# Side-chain swaps in a minibinder against a thioesterase family protein

The target is a thioesterase family protein from Actinomycetes. Its binding site spreads across several β-strands, with a stretch of helix and a tryptophan-bearing loop alongside.

Target sequence: MTPYSFGIVPRYAEIDQQGVVFNGHYLTWFDEACTGLFDHLRVSYADLIAEGVDMQVVHTEIDFRAPVRWREAVRIAVRCAHIGTTSFTLGFTVLGTDAEGIEKARVSGKNVYVVVSTSDWSKRPVPEAVRIALDSVAGQ

Starting sequence of the 76-residue minibinder: GYYLYLGNPNGGGYYGNILMFKVKDLEQAKELAKKYLPKIKPRPKPKDEDEEVTEEEIDESLELKKEVYEFLAANQ

Computed backbone of the complex, before any changes:
Amino acid sequence: MTPYSFGIVPRYAEIDQQGVVFNGHYLTWFDEACTGLFDHLRVSYADLIAEGVDMQVVHTEIDFRAPVRWREAVRIAVRCAHIGTTSFTLGFTVLGTDAEGIEKARVSGKNVYVVVSTSDWSKRPVPEAVRIALDSVAGQ
Amino acid sequence: GYYLYLGNPNGGGYYGNILMFKVKDLEQAKELAKKYLPKIKPRPKPKDEDEEVTEEEIDESLELKKEVYEFLAANQ
């Protein structure tokens, strides 16, 4: 099973006056990478919404180890760290290439997602399609 | 619109209740920050990346997010 990664080049609007990605945008990048993972695994967000469920991030951890600079292509490795009854955890690693050509972690983090009813926000089981998709990349 | 992140940084990172909201303007962002930032507990850095969040922490965060979205819906 090939691990999933989401390629990204920082957009001009994401760059601060020092020429690096402003830290808050990494959280948006994790959201893009999550969407990319589910697209890759053929899990339709629209179908989940139509079935009356959504996913909410309820916990985030993020460490900023080194900056990503303007025009620097990076990839975000995505792993499934945990699948519970009503929740799951995705881990993210933003990998940049150093001067020696070695990939190094620039930013690492994780998001805990809880499945909720769209009508009353009560917790719901992780849908079978999501569980199957996440099982296919668990432990990577 | 704009994105607002409410979090409590610790040691060059953010741990726990970093909540993201889409807001319509700066005034709404200031209002949310004033009201809800004090409710976001600082959390210690995890001992390692495999440390799991407790069910109590999950439930607290979900209730806070629910409260914020109910507030936003009521204040249109």

All structures and binding effects here, however plausible, are computed and not measured. Each mutant is built on the parent sequence, meaning the best design so far, and compared with it. Target residues are always marked as such; all others belong to the binder.

## The binder's loops and second helix

The first mutant combines Gly13→Gln, Glu49→Trp and Ile58→Ser. Loop residue Gly13 grazes target Ile62 and Phe64, loop residue Glu49 hydrogen-bonds through its backbone to target Lys110, and Ile58, in the second helix, rests against target Val58 and Val112. Predicted affinity stands far below that of the parent sequence. No reliable pose emerges, so lost nonpolar packing and crowding in the loops are only possible explanations.

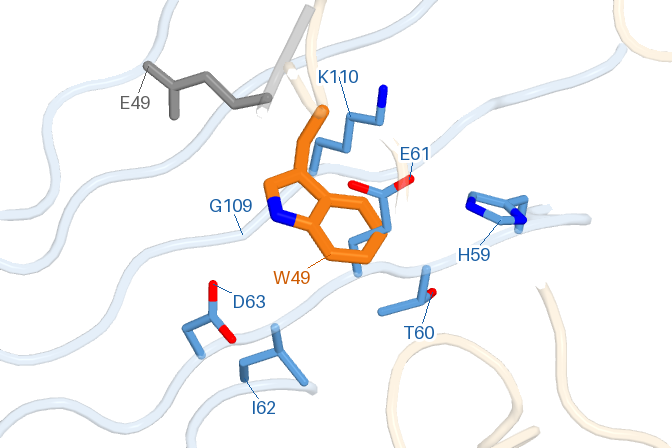
Glu49→Trp laid onto the parent's pose, with the old side chain gray, the new one orange, and target residues including Glu61, Gly109 and Lys110 blue. Only one of the repeated predictions is pictured each time, with dashes for its possible hydrogen bonds; the discussion ignores those that don't recur across predictions.

Glu49→Tyr, Ile58→Glu and Leu62→Tyr revisit positions 49 and 58 and add a helix leucine that nestles among target Val58, Val116, Trp121 and Lys123. After these swaps, the binder is expected to bind more loosely. Again the pose is uncertain. A charge and a bulky ring may suit this valine-rich surface poorly, but no swap can be singled out.

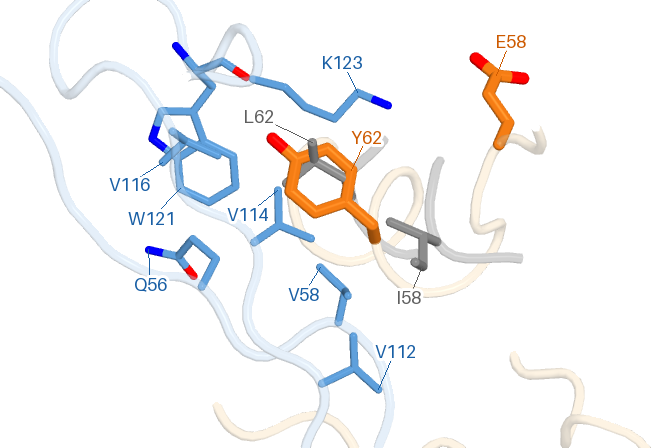
Leu62→Tyr and Ile58→Glu laid onto the parent's pose, near target Val58, Val112, Val116 and Trp121.

Glu52→Tyr replaces a loop residue that hydrogen-bonds to target His82. The modelled interface is about as good as that of the parent sequence. The tyrosine lies against the histidine, perhaps trading a polar contact for packing of similar worth.

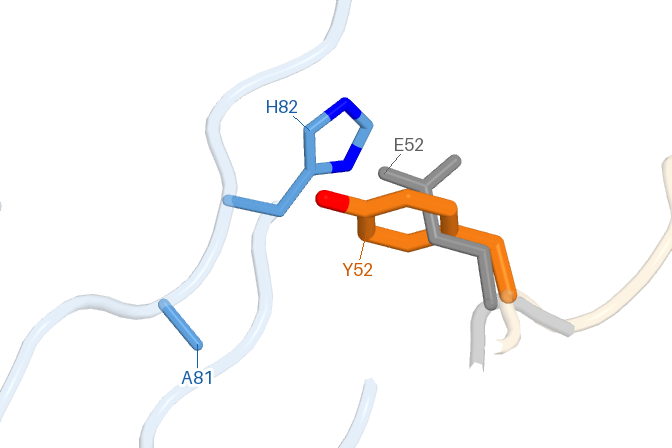
Glu52→Tyr beside target Ala81 and His82.

Tyr69→Phe removes the hydroxyl from a helix residue that leans on target Trp121. Grafting it onto the parent sequence leaves the predicted grip essentially unchanged. Phenylalanine keeps the contact, suggesting that the hydroxyl is dispensable.

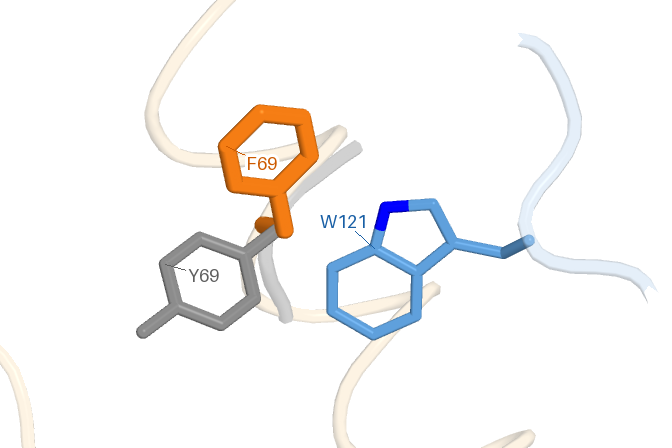
Tyr69→Phe beside target Trp121.

Glu52→Val puts a short nonpolar side chain in place of the hydrogen-bond partner of target His82. This mutant is predicted to bind about as avidly as the parent sequence. Valine finds no lasting contact, so that hydrogen bond probably contributes little.

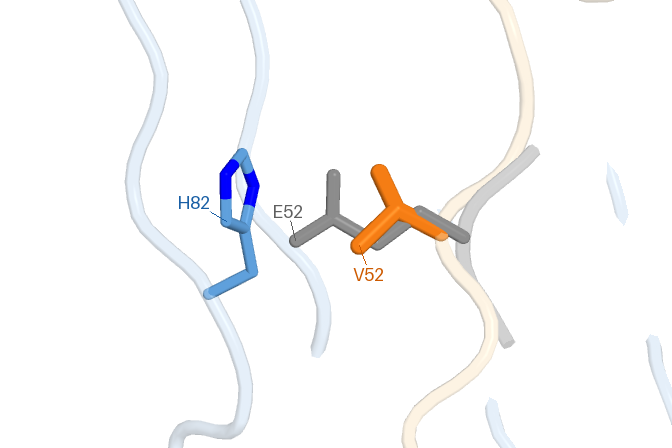
Glu52→Val near target His82.

Ile58→Val shortens the helix side chain that meets target Val58 and Val112. With this swap, the modelled complex holds much as before. The valine still reaches target Val58 but loses target Val112, so a small trim that stays nonpolar appears tolerable.

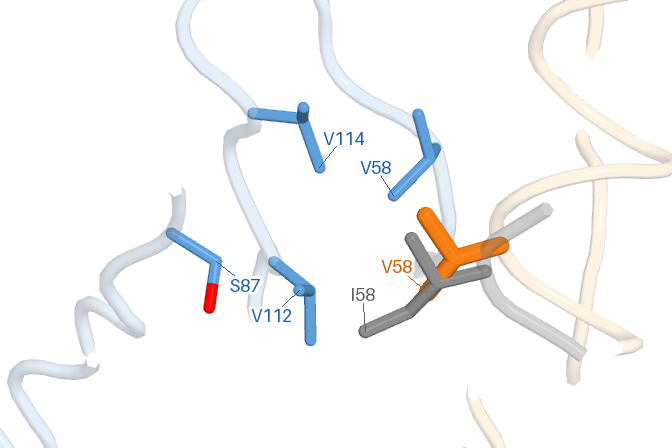
Binder Ile58→Val among target Val58, Ser87, Val112 and Val114.

Asp59→Gln neutralizes a helix residue that forms a salt bridge with target Lys123. Computed affinity stands roughly level with that of the parent sequence. Glutamine only brushes the lysine, which may matter little because Glu55 also pairs with it. None of the swaps so far is carried forward.

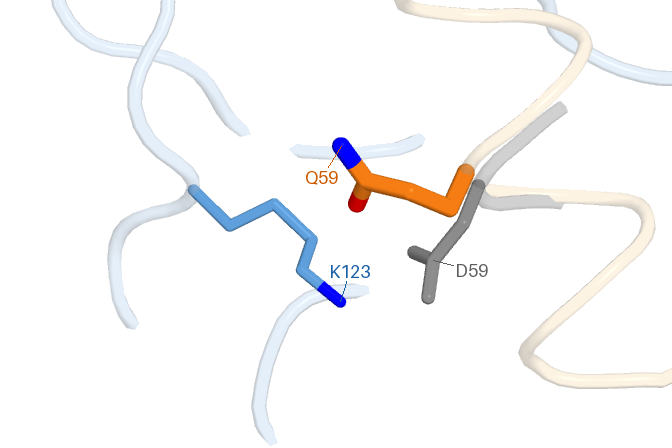
Asp59→Gln beside target Lys123.

## Around the target strand bearing His59 and Thr60

Gly16→Ser adds a side chain to a loop residue whose backbone hydrogen-bonds to that of target Thr60. After the swap, the binder is predicted to bind tighter, and this mutant becomes the parent sequence. Serine itself only skims target His59, Thr60 and Glu61, but its loop rearranges. Gly13 gains a backbone hydrogen bond with target Phe64, while Tyr14 gives up its backbone pairing with target Ile62 and hydrogen-bonds to target Glu61. Serine is less flexible than glycine and may favor a different alignment along the target strand.

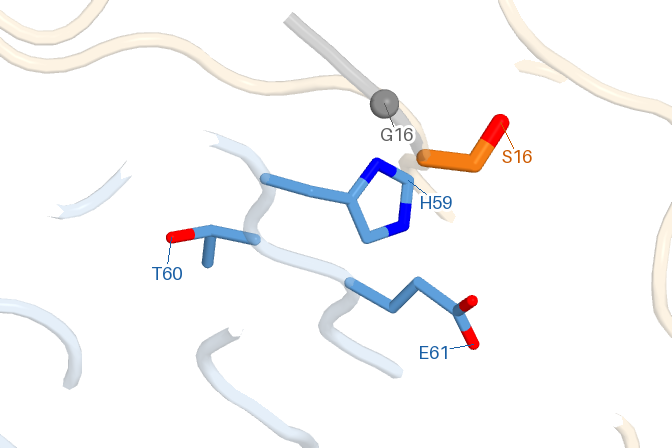
Gly16→Ser alongside target His59, Thr60 and Glu61.

Glu49→Ile replaces a residue that now forms a salt bridge with target Arg65 besides its backbone bond to target Lys110. The predicted interface is about equal to that of the parent sequence, which stays. Isoleucine keeps the backbone bond and settles against target Glu61, Ser108 and Gly109, plausibly offsetting the lost charge pair.

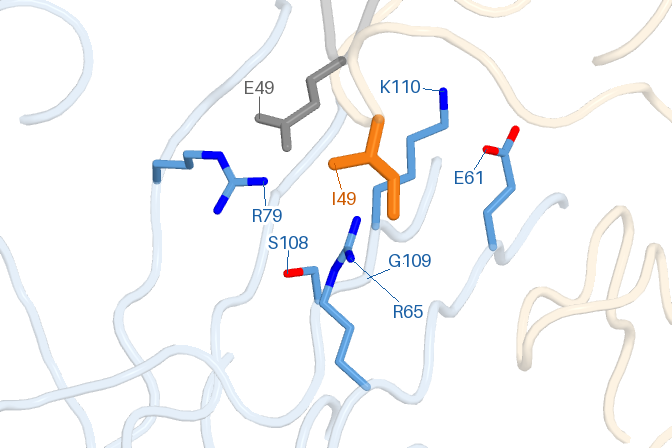
Glu49→Ile among target Glu61, Arg65, Ser108, Gly109 and Lys110.

The next mutant joins the same Glu49→Ile with Tyr3→Arg in the first strand and Thr54→Ser in a loop; neither Tyr3 nor Thr54 touches the target consistently. Grafting these onto the parent sequence improves its predicted grip, and all three are carried forward. Arg3 forms a salt bridge with Asp31 on the target helix, Ile49 packs as in the single mutant, and Ser54 makes no stable contact. Neighboring Asp50 now meets target Arg79 and Ala81. The new charge pair is an appealing explanation, but Arg3 is not tested alone.

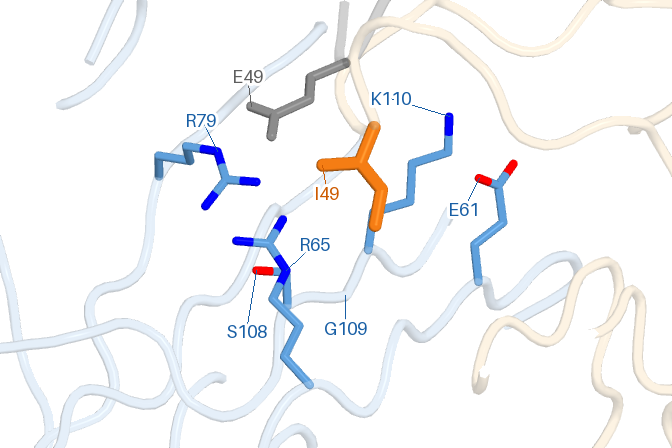
Glu49→Ile in the triple mutant, with target Glu61, Arg79, Ser108, Gly109 and Lys110.

Glu57→Leu changes a second-helix residue with no regular partner on the target. The mutant is expected to bind more avidly than the parent sequence and takes its place. Leucine packs against target His59, and the Ser16 backbone gains a hydrogen bond to the same histidine. Covering the ring with a nonpolar side chain probably extends the buried surface.

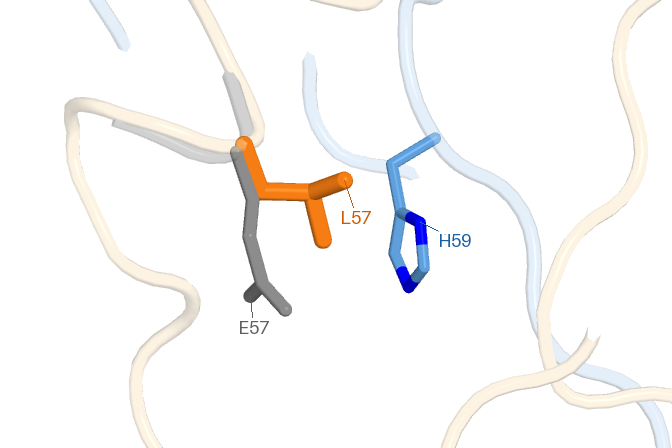
Glu57→Leu beside target His59.

## Target Trp121, Val58 and His82

Tyr69→Glu puts an acid in place of the ring resting on target Trp121. Owing to this swap, the modelled complex weakens greatly. Glutamate still touches the tryptophan, but the loop around Tyr14 slips back toward its starting contacts. Since phenylalanine is tolerated in the starting design, the position likely prefers an aromatic face to a charge; the local contacts do not explain the loop's shift.

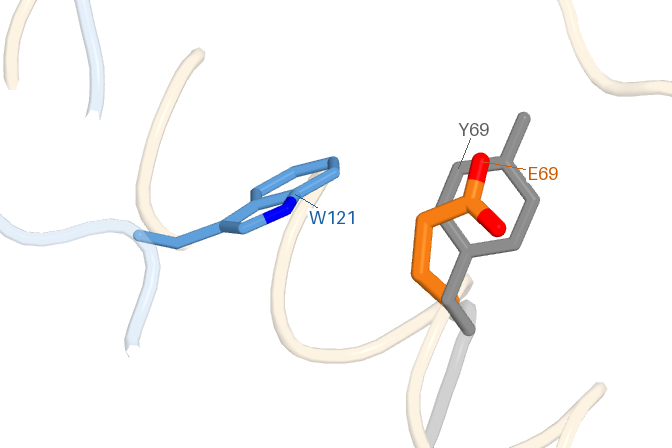
Tyr69→Glu beside target Trp121.

Leu19→Ala truncates a second-strand residue that sits against target Val58. Predicted affinity falls below that of the parent sequence. Alanine makes no lasting contact, and the salt bridge from Arg3 to target Asp31 also disappears. Leucine's reach may help seat the binder's strands.

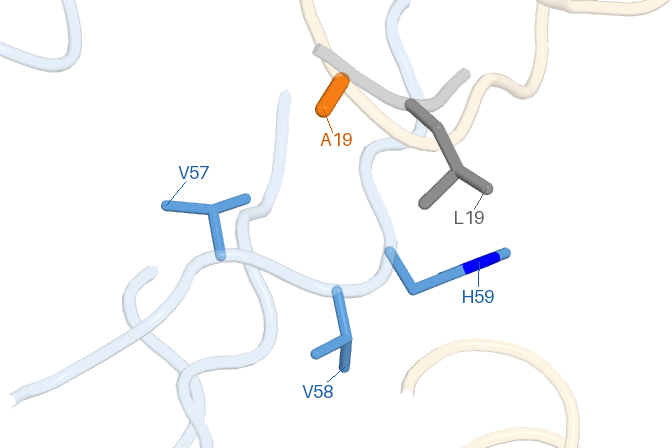
Leu19→Ala near target Val57, Val58 and His59.

Asn8→Glu, Pro46→Lys and Glu52→Tyr all fall in loops. Asn8 has no consistent contact, Pro46 grazes target Glu61, and Glu52 both hydrogen-bonds to and rests on target His82. After these swaps, the binder is predicted to bind about as before, and none is kept. Glu8 and Lys46 find no steady partner, while Tyr52 holds target His82 through packing and a backbone hydrogen bond. Glu55 loses its salt bridge to target Lys123, perhaps balanced by gains such as a hydrogen bond from Lys66 to the backbone of target Trp121.

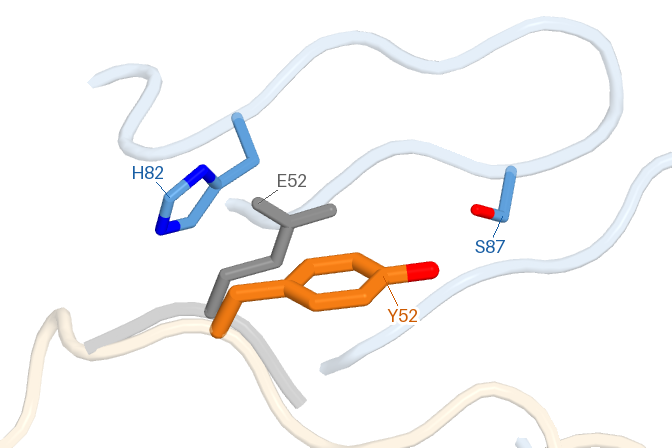
Glu52→Tyr near target His82 and Ser87.

## The target's helix and sheet

Tyr5→Lys replaces a first-strand ring that lies on Leu27 of the target helix. The computed interface is worse than that of the parent sequence. Lysine touches target Gly24 instead, and Arg3 loses its pairing with target Asp31. A flexible, charged chain probably covers the leucine less well than a ring does.

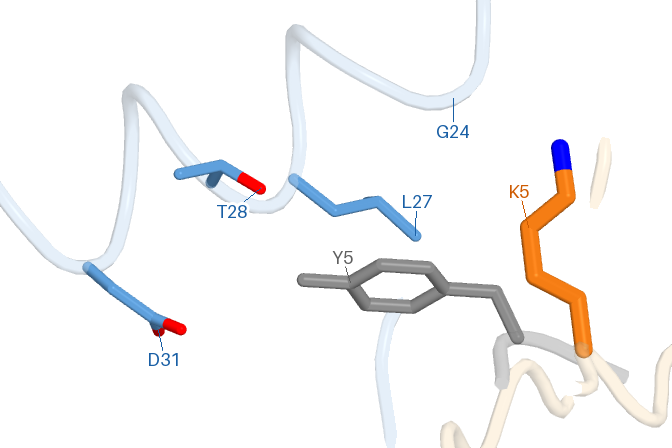
Tyr5→Lys near target Gly24, Leu27, Thr28 and Asp31.

Ile49→Glu restores the original residue where isoleucine contacts target Ser108 and Gly109 and bonds through its backbone to target Lys110. Grafting it onto the parent sequence sharply loosens the predicted grip. The backbone bond survives, but the packing goes and the Tyr14 loop returns toward its starting arrangement. Because the forward swap alone makes little difference in an earlier parent, isoleucine's value seems to depend on the surrounding sequence.

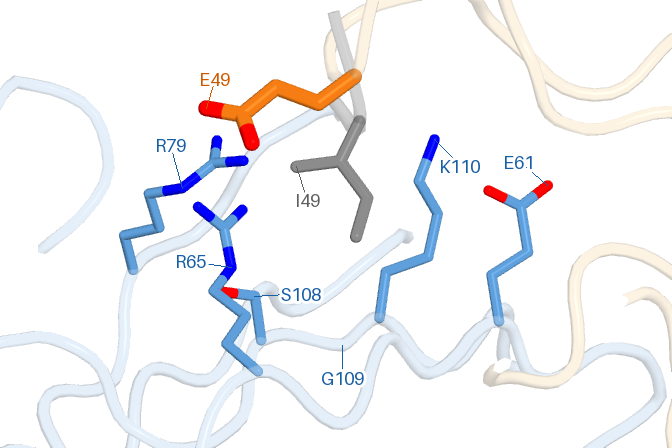
Ile49→Glu among target Glu61, Arg65, Ser108, Gly109 and Lys110.

Pro46→Lys and Glu52→Tyr, at the positions facing target Glu61 and His82, now come with Glu55→Asp, which shortens a helix residue paired with target Lys123. This mutant is expected to bind far less avidly than the parent sequence. Lys46 and Asp55 make no stable contact, Tyr52 moves over to target His59, and Ser16 and Asn17 lose contacts with that histidine. Disturbance there may matter more than the salt bridge, which the earlier mutant carrying Lys46 and Tyr52 loses at no net predicted cost. Asp55 is a suspect, but the two mutants also differ at position 8.

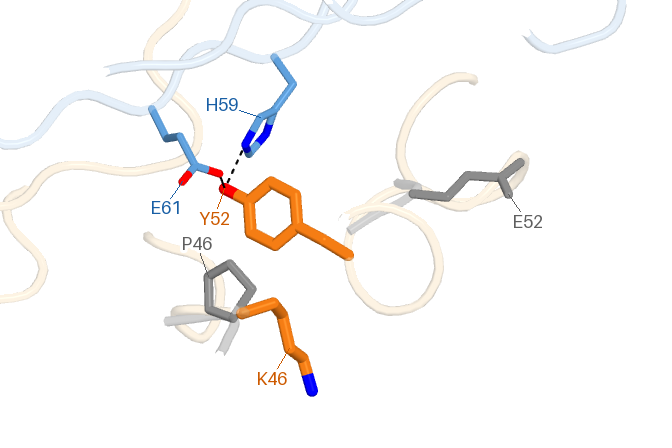
Glu52→Tyr and Pro46→Lys near target His59 and Glu61, with the parent laid onto the mutant's pose.

Ile18→Pro alters a second-strand residue that packs against target Leu27 and Thr60 and pairs backbone to backbone with the latter. Owing to this swap, the predicted complex becomes much weaker. Proline keeps the packing but loses the backbone bond, and contacts made by Arg3 and Ser16 go too. Its rigid ring and missing amide hydrogen probably disrupt strand pairing, even though Asn17 picks up a backbone bond to target Thr60.

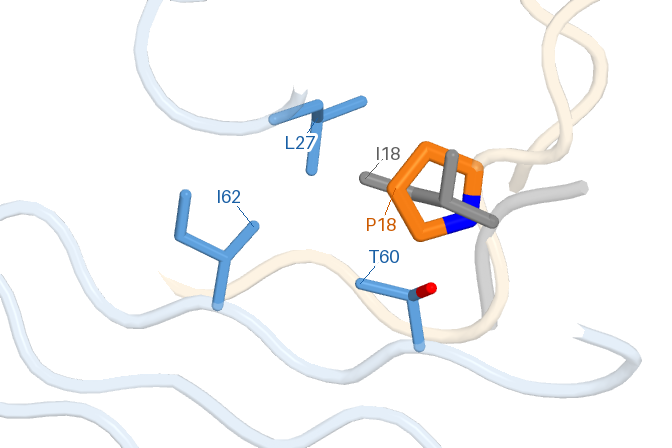
Ile18→Pro beside target Leu27, Thr60 and Ile62.

## What the target asks of a binder

The best design overall carries Tyr3→Arg, Gly16→Ser, Glu49→Ile, Thr54→Ser and Glu57→Leu. It is predicted to bind far better than the start, with a confidently modelled interface.

Final sequence: GYRLYLGNPNGGGYYSNILMFKVKDLEQAKELAKKYLPKIKPRPKPKDIDEEVSEELIDESLELKKEVYEFLAANQ

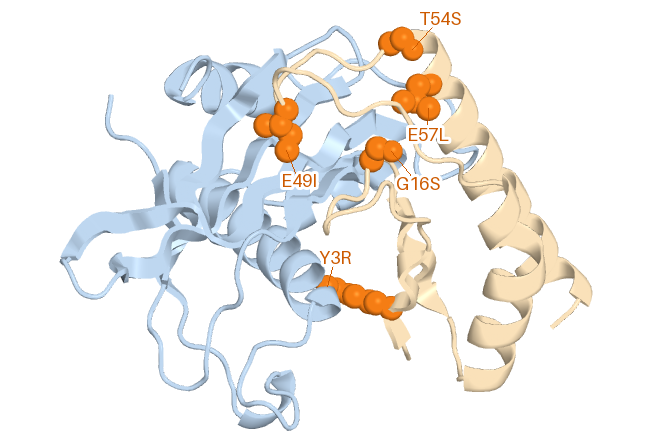
The whole final complex, with the target pale blue, the binder pale orange and the side chains that differ from the start as orange spheres.

The predictions favor backbone pairing along target Thr60, Ile62 and Phe64, supplied by Ile18, Tyr15 and Gly13, with serine preferred to glycine at position 16. Around this they favor nonpolar or aromatic cover: Tyr5 on target Leu27, Leu19 on target Val58, Ile49 on target Ser108 and Gly109, Leu57 on target His59, and a ring at position 69 on target Trp121. Ile58 and Leu62 cover the target's valine patch, and Arg3 complements target Asp31, though the case for these rests largely on combined swaps.

Positions 52 and 59 appear forgiving when changed alone. The predictions disfavor proline at 18, alanine at 19, lysine at 5, glutamate at 69 and, in the final sequence, glutamate at 49. More tentatively, they also argue against polar side chains at 58 and a shorter acid at 55.